# A nanobody against the aspartate loop of amicyanin

At the centre of this site on amicyanin sat an aspartate, in a glycine-containing loop whose backbone was open to hydrogen bonding. All structures and effects on binding described here were computed, with each outcome a judgement of a predicted interface rather than a measurement.

Target sequence: MILKRRQFLACSGAALAVPARAHDKSFTVVIRSFSFEVPESELHPTDKVTFVNHDIAAHTASAIDGSWDTGILEKGESITLTIAQGWIGDFYCVFHPNMTGTLLIGSL

Starting nanobody: QVQLQESGGGLVQAGGSLRLSCAAAGRSLSRYNLGWFRQAPGKEREFVGTMTALGTETYYADSVKGRFIISRDNAKNTVYLQMNSLKPEDTAVYYCAAIVGSIKSEEGAEYWGQGTQVTVSS

Co-folded model of the target and the binder:
């Protein structure tokens, strides 16, 4: 009868309790008054980011290296993107080149 | 909601040219980044190139840069891929895609076409 076994759970379970960041978090970038209200939190691949355009003018959020792009967001439109490997954080609106923002994108 | 259909594929000799078209039915393509991907036999589908929604920027895979040209005609709701100086290594099924998000990977593709075969003989 082998019901009990480990009396000393010296918790060898230390094996990999990697303090992983929670996956699949969701964040919002609000576009308002020709500016990007960008979250201060660090984002990681698999997290979701939603861009919401509260301006009457159309906007984009376009990575400066072309790694990602929301496409055109008209008044009131939103789009949710999933952060992927190789994304850089710096972006701008193609219609308004001085309208810039930076997502803090971390690695693993 | 967006239905994409490629056309213009076929057999062509190495060094030749071919123009693919991808027409959309349903919604306008004007808000999307528009891209092309290809899948050779036994390989994963790979990025070929993307034109941004405004048409002001294009990005190409290194293997096709300088030989392939993306263009769009929003009035016809169509994107094109002009393929020049074709090589046997360009043989693949070519897919168009409407893209938001990642420009250079399948992850950003929201809608796909059915694909058109391009075969380059030596």
């Amino acid at each position: 009868m082998i019901l009990k076994r480990r009396q000393f759970l010296a918790c060898s379970g230390a094996a990999l309790a990697v303090p992983a960041r929670a996956h699949d978090k969701s964040f919002t970038v609000v576009i308002r008054s020709f500016s990007f209200e960008v979250p201060e939190s660090e984002l990681h691949p698999t997290d979701k980011v939603t861009f919401v355009n509260h301006d009457i003018a159309a906007h984009t959020a376009s990575a400066i290296d072309g790694s990602w792009d929301t496409g055109i967001l008209e008044k009131g439109e939103s789009i949710t993107l999933t952060i992927a490997q190789g994304w850089i954080g710096d972006f701008y609106c193609v219609f308004h080149p001085n309208m810039t923002g930076t997502l803090l994108i971390g690695s693993l | 909601q967006v239905q994409l259909q490629e056309s213009g594929g076929g057999l062509v000799q190495a060094g030749g040219s071919l123009r693919l078209s991808c027409a959309a039915a349903g919604r306008s393509l004007s808000r999307y980044n528009l891209g092309w991907f290809r899948q050779a036999p036994g390989k994963e589908r790979e990025f070929v190139g993307t034109m941004t929604a405004l048409g002001t920027e294009t990005y190409y895979a290194d293997s096709v840069k300088g030989r392939f040209i993306i263009s769009r005609d929003n009035a016809k709701n169509t994107v094109y891929l002009q393929m020049n100086s074709l090589k046997p290594e360009d043989t693949a099924v070519y897919y168009c895609a409407a893209i938001v998000g990642s420009i250079k990977s399948e992850e950003g593709a929201e809608y796909w076409g059915q694909g058109t075969q391009v075969t380059v003989s030596s």

Numbering is sequential along each chain and follows no antibody scheme. In the starting design, the target's Asp69 was surrounded by the binder's Asn33 from CDR1 and Gly101 and Ile103 from CDR3. Each variant was made from the best design so far, called the template.

## 1. Alanine in place of Gly101, serine in place of Glu107

With these CDR3 mutations, predicted association seemed to deteriorate sharply. Gly101 had made a backbone hydrogen bond with target Asp69, while Glu107 only grazed target Ala84. A methyl group may have crowded the backbone pairing, but the variant could not be placed reliably and the alanine was never tested alone.

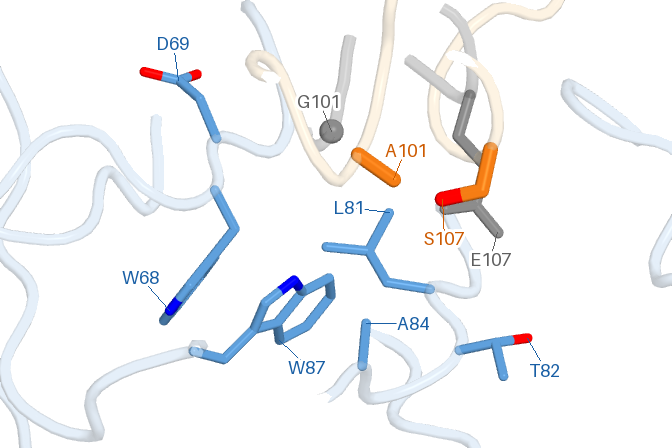
Alanine in place of Gly101 and serine in place of Glu107, with old side chains gray, new ones orange, and target residues including Asp69 and Ala84 blue. These views use one predicted model apiece and draw its polar contacts as dashes; some don't hold up in repeat predictions, and the text doesn't count them.

## 2. Proline in place of Ser102

In silico, proline here lowered affinity greatly. Ser102 had hydrogen-bonded to target Trp87. Proline has neither a hydroxyl nor an amide hydrogen, and it restricts the backbone, any of which might explain why no convincing complex emerged.

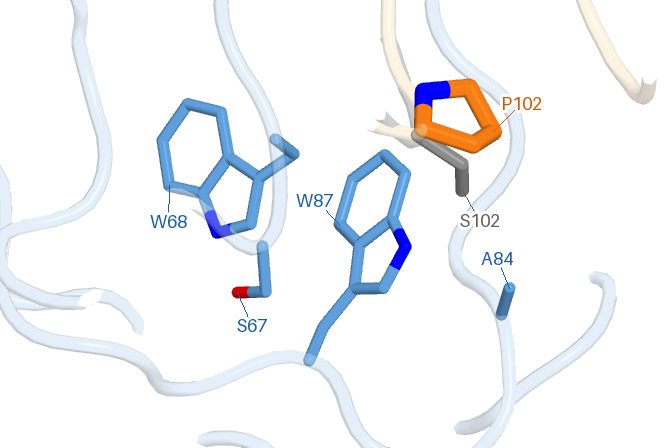
Proline in place of Ser102, with target Trp68 and Trp87.

## 3. Phenylalanine in place of Tyr59, tyrosine in place of Ile103

The predicted consequence was much weaker binding. Tyr59 in CDR2 had rested on target Gly66, while Ile103 lay along target Ser67, Trp68 and Asp69, pairing backbones with the serine. With the new binding mode uncertain, the two mutations' effects could not be separated.

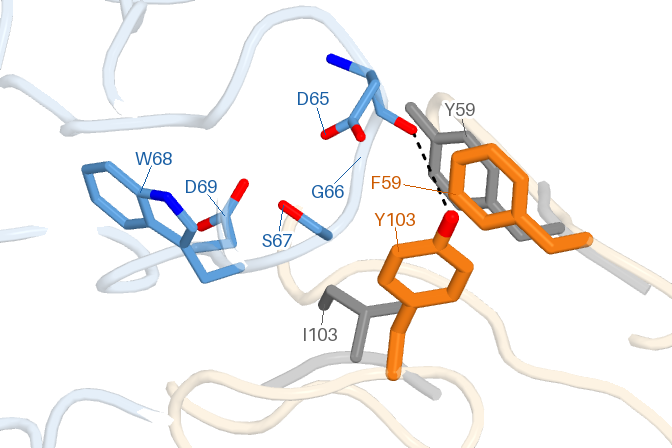
Phenylalanine in place of Tyr59 and tyrosine in place of Ile103, with target Asp65 through Asp69.

## 4. Lysines in place of Arg31 and Asn33

For this CDR1 pair, modelled binding worsened greatly. Arg31 had paired its backbone with target Ile72, and Asn33 had hydrogen-bonded to the backbone of target Asp69. No dependable pose remained. Since lysine could in principle keep the first bond, position 33 seemed the likelier culprit.

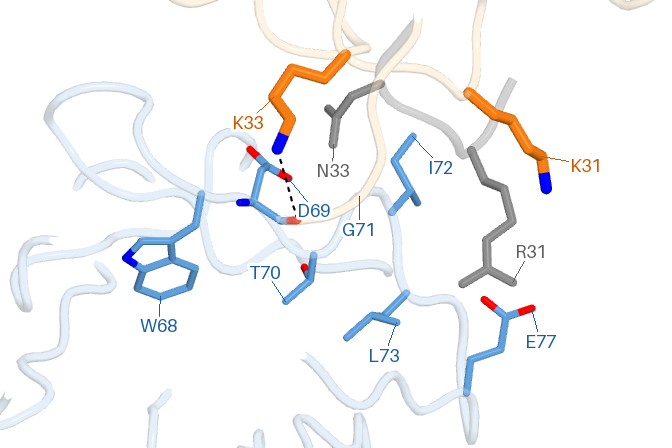
Lysines in place of Arg31 and Asn33, with target Asp69, Ile72 and Glu77.

## 5. Alanine in place of Ser30

Computed affinity after this mutation turned out about the same. Serine and alanine both merely brushed target Ile72, suggesting that the hydroxyl contributed little. The template kept its serine.

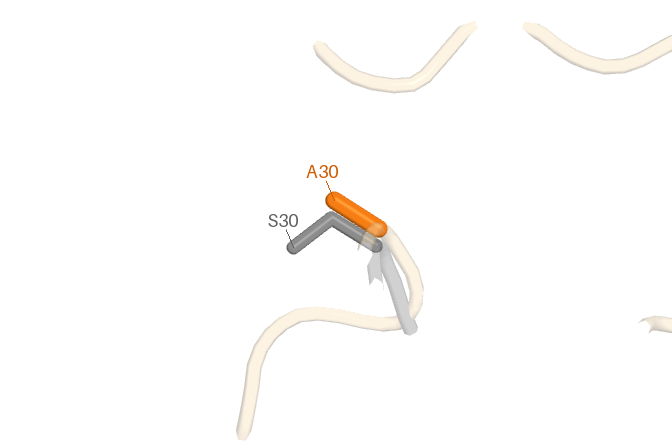
Alanine in place of Ser30, with no target residue near enough to draw.

## 6. Threonine in place of Asn33, leucine in place of Lys104

For this variant, binding was predicted to deteriorate severely. Asn33 had bonded to target Asp69, and Lys104 had skirted target Asp65 and Gly66. Shortening a polar side chain or removing a positive charge beside an acidic loop could each be costly, though no trustworthy structure showed which mattered.

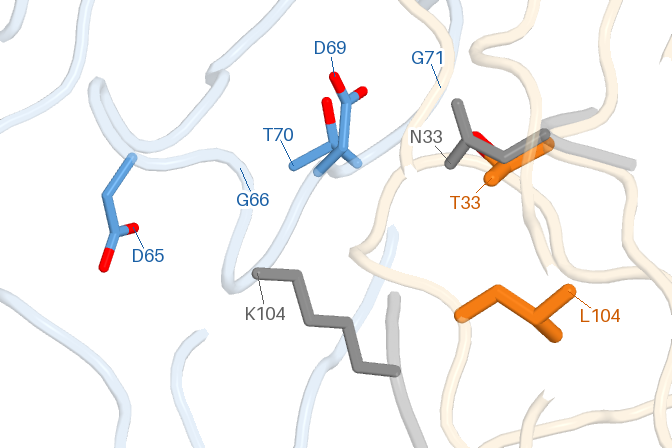
Threonine in place of Asn33 and leucine in place of Lys104, laid onto the earlier pose, with target Asp65, Gly66 and Asp69.

## 7. Phenylalanine in place of Ile103

With phenylalanine here, modelled association fell steeply. Isoleucine's fit along target Ser67 to Asp69 gave way to an uncertain placement. Together with variant 3, this suggested that an aromatic ring was too bulky for the spot.

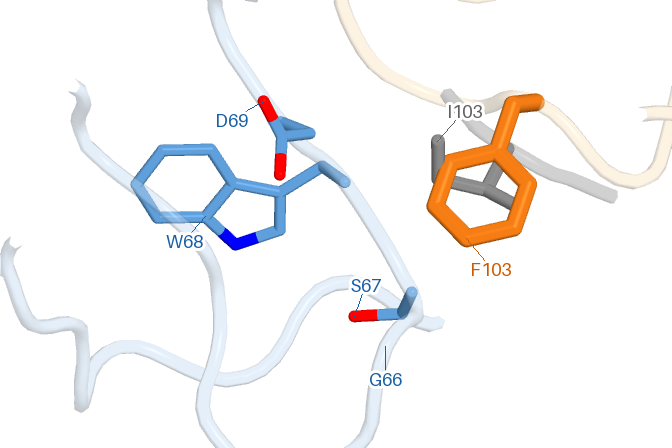
Phenylalanine in place of Ile103, with target Gly66 through Asp69.

## 8. Phenylalanine in place of Glu107

In silico, this mutation lowered affinity. The glutamate had hardly reached target Ala84, and the variant had no well-defined pose, so the contacts did not explain the loss.

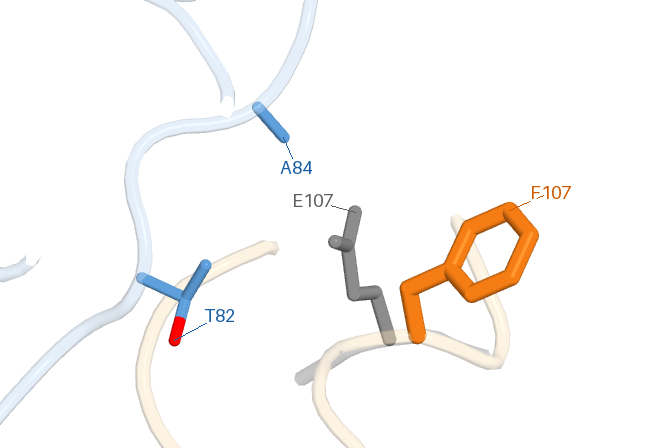
Phenylalanine in place of Glu107, with target Thr82 and Ala84.

## 9. Arginine in place of Tyr59

The computed consequence was greatly weakened binding. Tyrosine had lain against target Gly66, where the absence of a side chain lets a ring approach the backbone. Flexible, charged arginine probably replaced that packing poorly, although its own contacts could not be established.

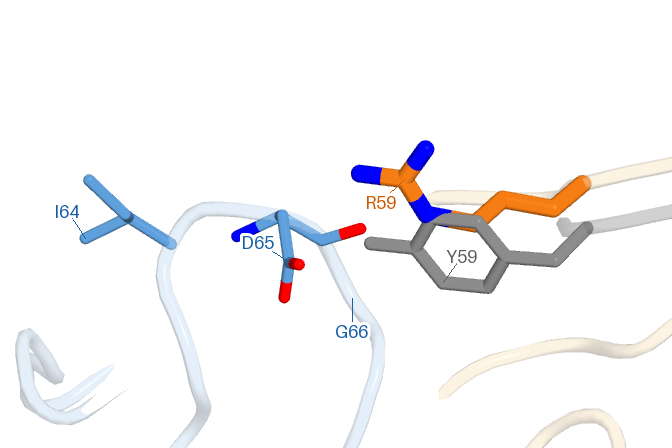
Arginine in place of Tyr59, with target Ile64, Asp65 and Gly66.

## 10. Tyrosine in place of Arg31, phenylalanine in place of Tyr59

For these mutations, predicted binding worsened. The original residues had met target Ile72 and Gly66 respectively, and the new arrangement was unclear. Phe59 had now appeared in two poorer variants, but never alone, leaving the value of the tyrosine hydroxyl unsettled.

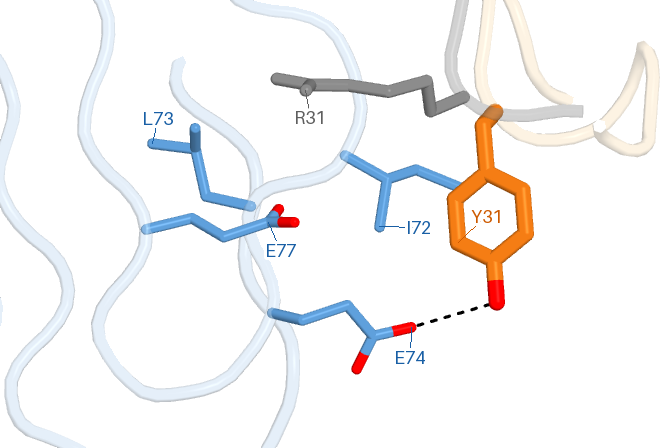
Tyrosine in place of Arg31, with target Ile72, Glu74 and Glu77.

## 11. Aspartate in place of Asn33

Computed affinity following this mutation turned out far lower. Asparagine's amide can donate a hydrogen bond to the backbone of target Asp69. Aspartate cannot, and it brings a like charge close, which plausibly explained the lack of a reliable complex.

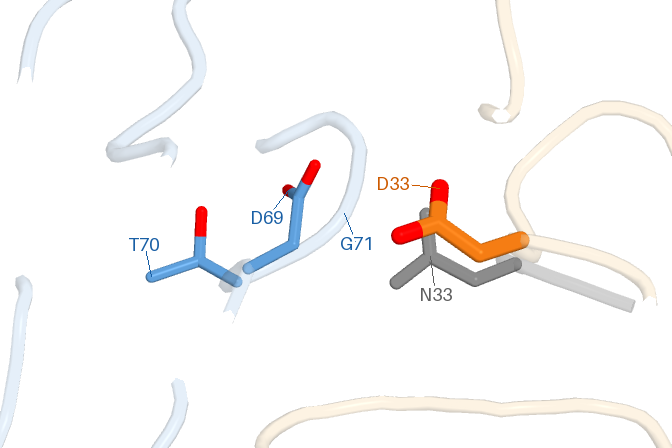
Aspartate in place of Asn33, with target Asp69, Thr70 and Gly71.

## 12. Lysine in place of Arg31, proline in place of Asn33

For this variant, binding was predicted to improve greatly. Lys31 kept the backbone bond to target Ile72, packed against that residue and added a salt bridge to target Glu77. Pro33 gave up asparagine's hydrogen bond and laid its compact ring against target Asp69 and Gly71.

Elsewhere, binder Tyr59 reached target Asp65, and binder Lys104 hydrogen-bonded to that aspartate's backbone while resting on target Gly66. Binder Ile103 lost its bond to target Ser67 and its packing with target Trp68.

The contrast with variant 4 showed that proline suited position 33 far better than lysine, but Lys31's share was not isolated. Both mutations entered the template.

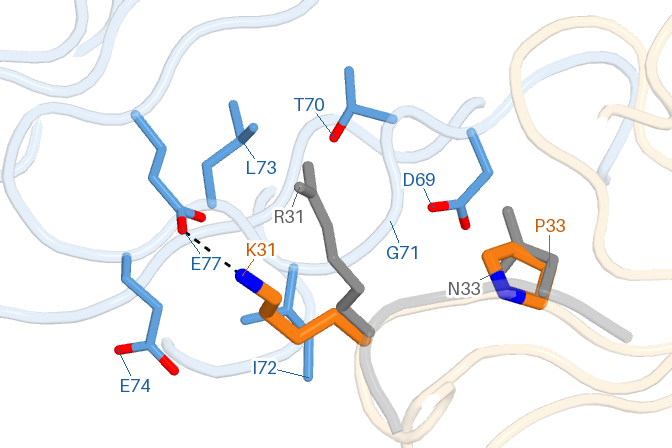
Lysine in place of Arg31 and proline in place of Asn33, with target Asp69, Gly71, Ile72 and Glu77.

## 13. Alanine in place of Glu110

With this CDR3 mutation, predicted association deteriorated sharply. Neither residue touched the target consistently, yet binder Tyr59 lost its contact with target Asp65. Glu110 may have supported the binder's loop conformation, since direct contacts did not account for so large an effect.

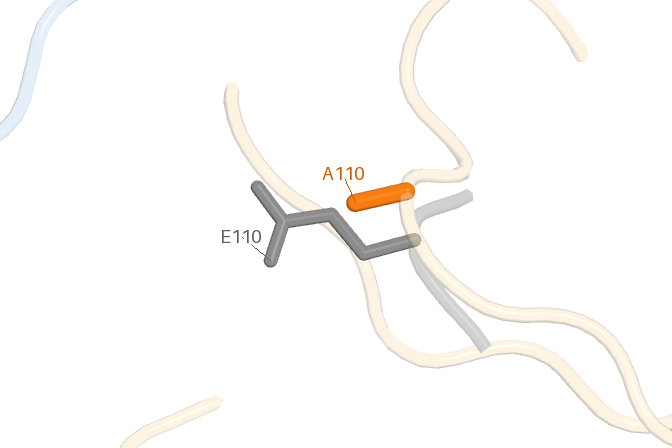
Alanine in place of Glu110, with no target residue close enough to show.

## 14. Lysine in place of Ser30, aspartate in place of Tyr59

In silico, this pair lowered affinity greatly. Ser30 had been peripheral, whereas Tyr59 had covered target Asp65 and Gly66. Trading its ring for a carboxylate beside an aspartate was the more plausible cause, though it was not tested alone and no credible pose resulted.

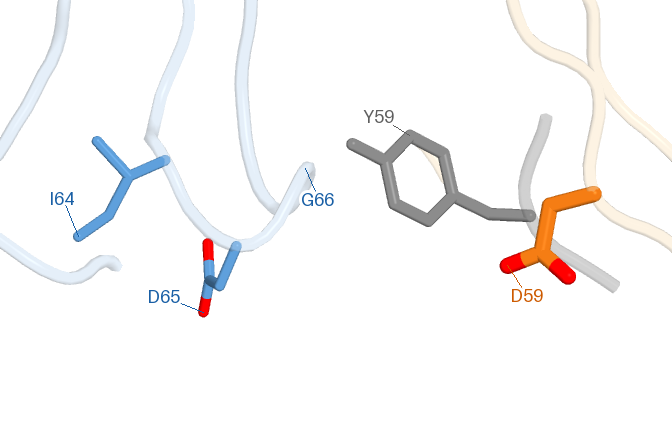
Aspartate in place of Tyr59, with target Ile64, Asp65 and Gly66.

## 15. Tyrosine in place of Ser30, phenylalanine in place of Lys31

The modelled consequence was much weaker binding. Tyr30 found no steady partner, and Phe31 settled against target Ile72, Val94 and Phe95 without lysine's backbone bond or salt bridge. The binder shifted, gaining hydrogen bonds to target Asp65 and Ser67 and packing at target Thr70. However, its Pro33 left target Gly71, and its Ala53 and Leu54 left target Ile72. The gains apparently did not repay the losses.

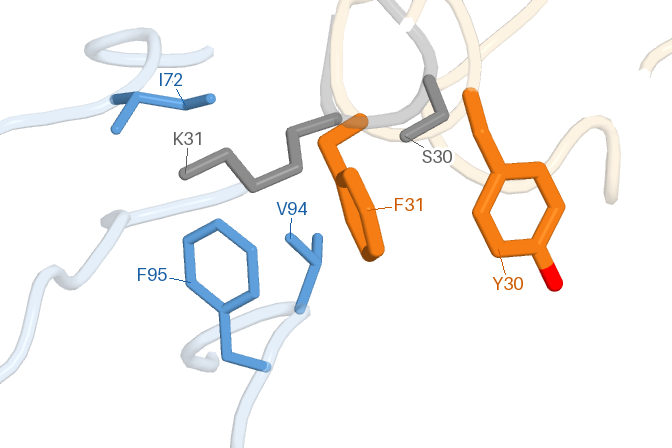
Tyrosine in place of Ser30 and phenylalanine in place of Lys31, with the old binder laid onto the new pose beside target Ile72, Val94 and Phe95.

## 16. Serine in place of Glu107

For this mutation, predicted binding held about level. Neither side chain engaged the target steadily, and the template kept glutamate. This pointed toward Ala101 as the problem in variant 1, although the template had since changed.

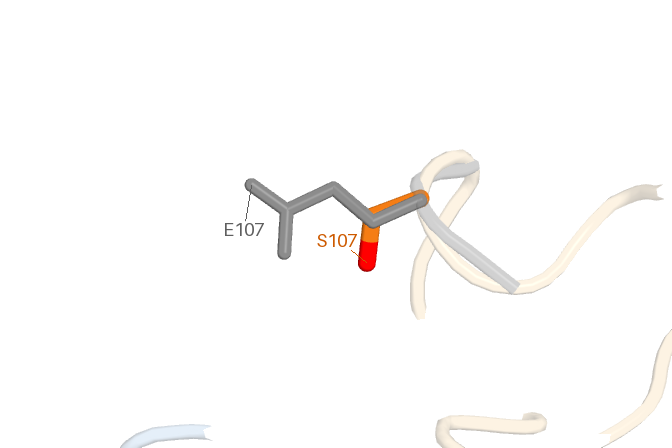
Serine in place of Glu107, with no target residue within drawing range.

## 17. Asparagine in place of Thr52

Computed affinity following this CDR2 mutation turned out higher. Threonine had grazed target Asp69, and asparagine also brushed target Val94. Its longer reach may have helped, but such light contacts did not fully explain the gain. The mutation was kept.

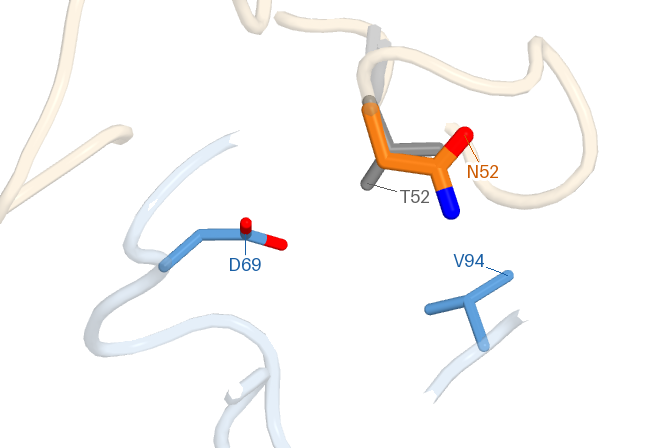
Asparagine in place of Thr52, with target Asp69 and Val94.

## What this target wants from a binder

The best design was variant 17, which carried Lys31, Pro33 and Asn52 and was predicted to bind far better than the starting nanobody.

Final sequence: QVQLQESGGGLVQAGGSLRLSCAAAGRSLSKYPLGWFRQAPGKEREFVGTMNALGTETYYADSVKGRFIISRDNAKNTVYLQMNSLKPEDTAVYYCAAIVGSIKSEEGAEYWGQGTQVTVSS

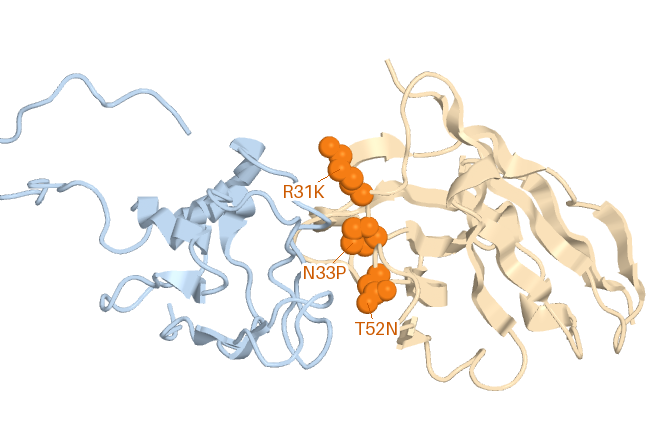
The final complex, with the target pale blue, the binder pale orange and side chains that differ from the start as orange spheres.

The predictions favored a close fit to the target's Asp69 loop. In CDR1, that meant lysine at 31, reaching target Ile72 and Glu77, together with compact proline at 33. In CDR2, they favored asparagine at 52 and tyrosine at 59 over target Asp65 and Gly66. In CDR3, they favored keeping Gly101 for backbone pairing, small polar Ser102 for target Trp87, aliphatic Ile103, Lys104 beside target Asp65, and Glu110 despite its lack of steady contact. The binder's Ala53, Leu54 and Val100, never varied, supplied hydrophobic packing against target Ile72, Val94, Phe95, Ile79 and Leu81.

On the binder, the predictions disfavored charge at 33 or 59, proline at 102, and aromatic rings at 31, 103 or 107, though some of that evidence came from paired mutations. Alanine at 30 and serine at 107 were tolerated without predicted benefit.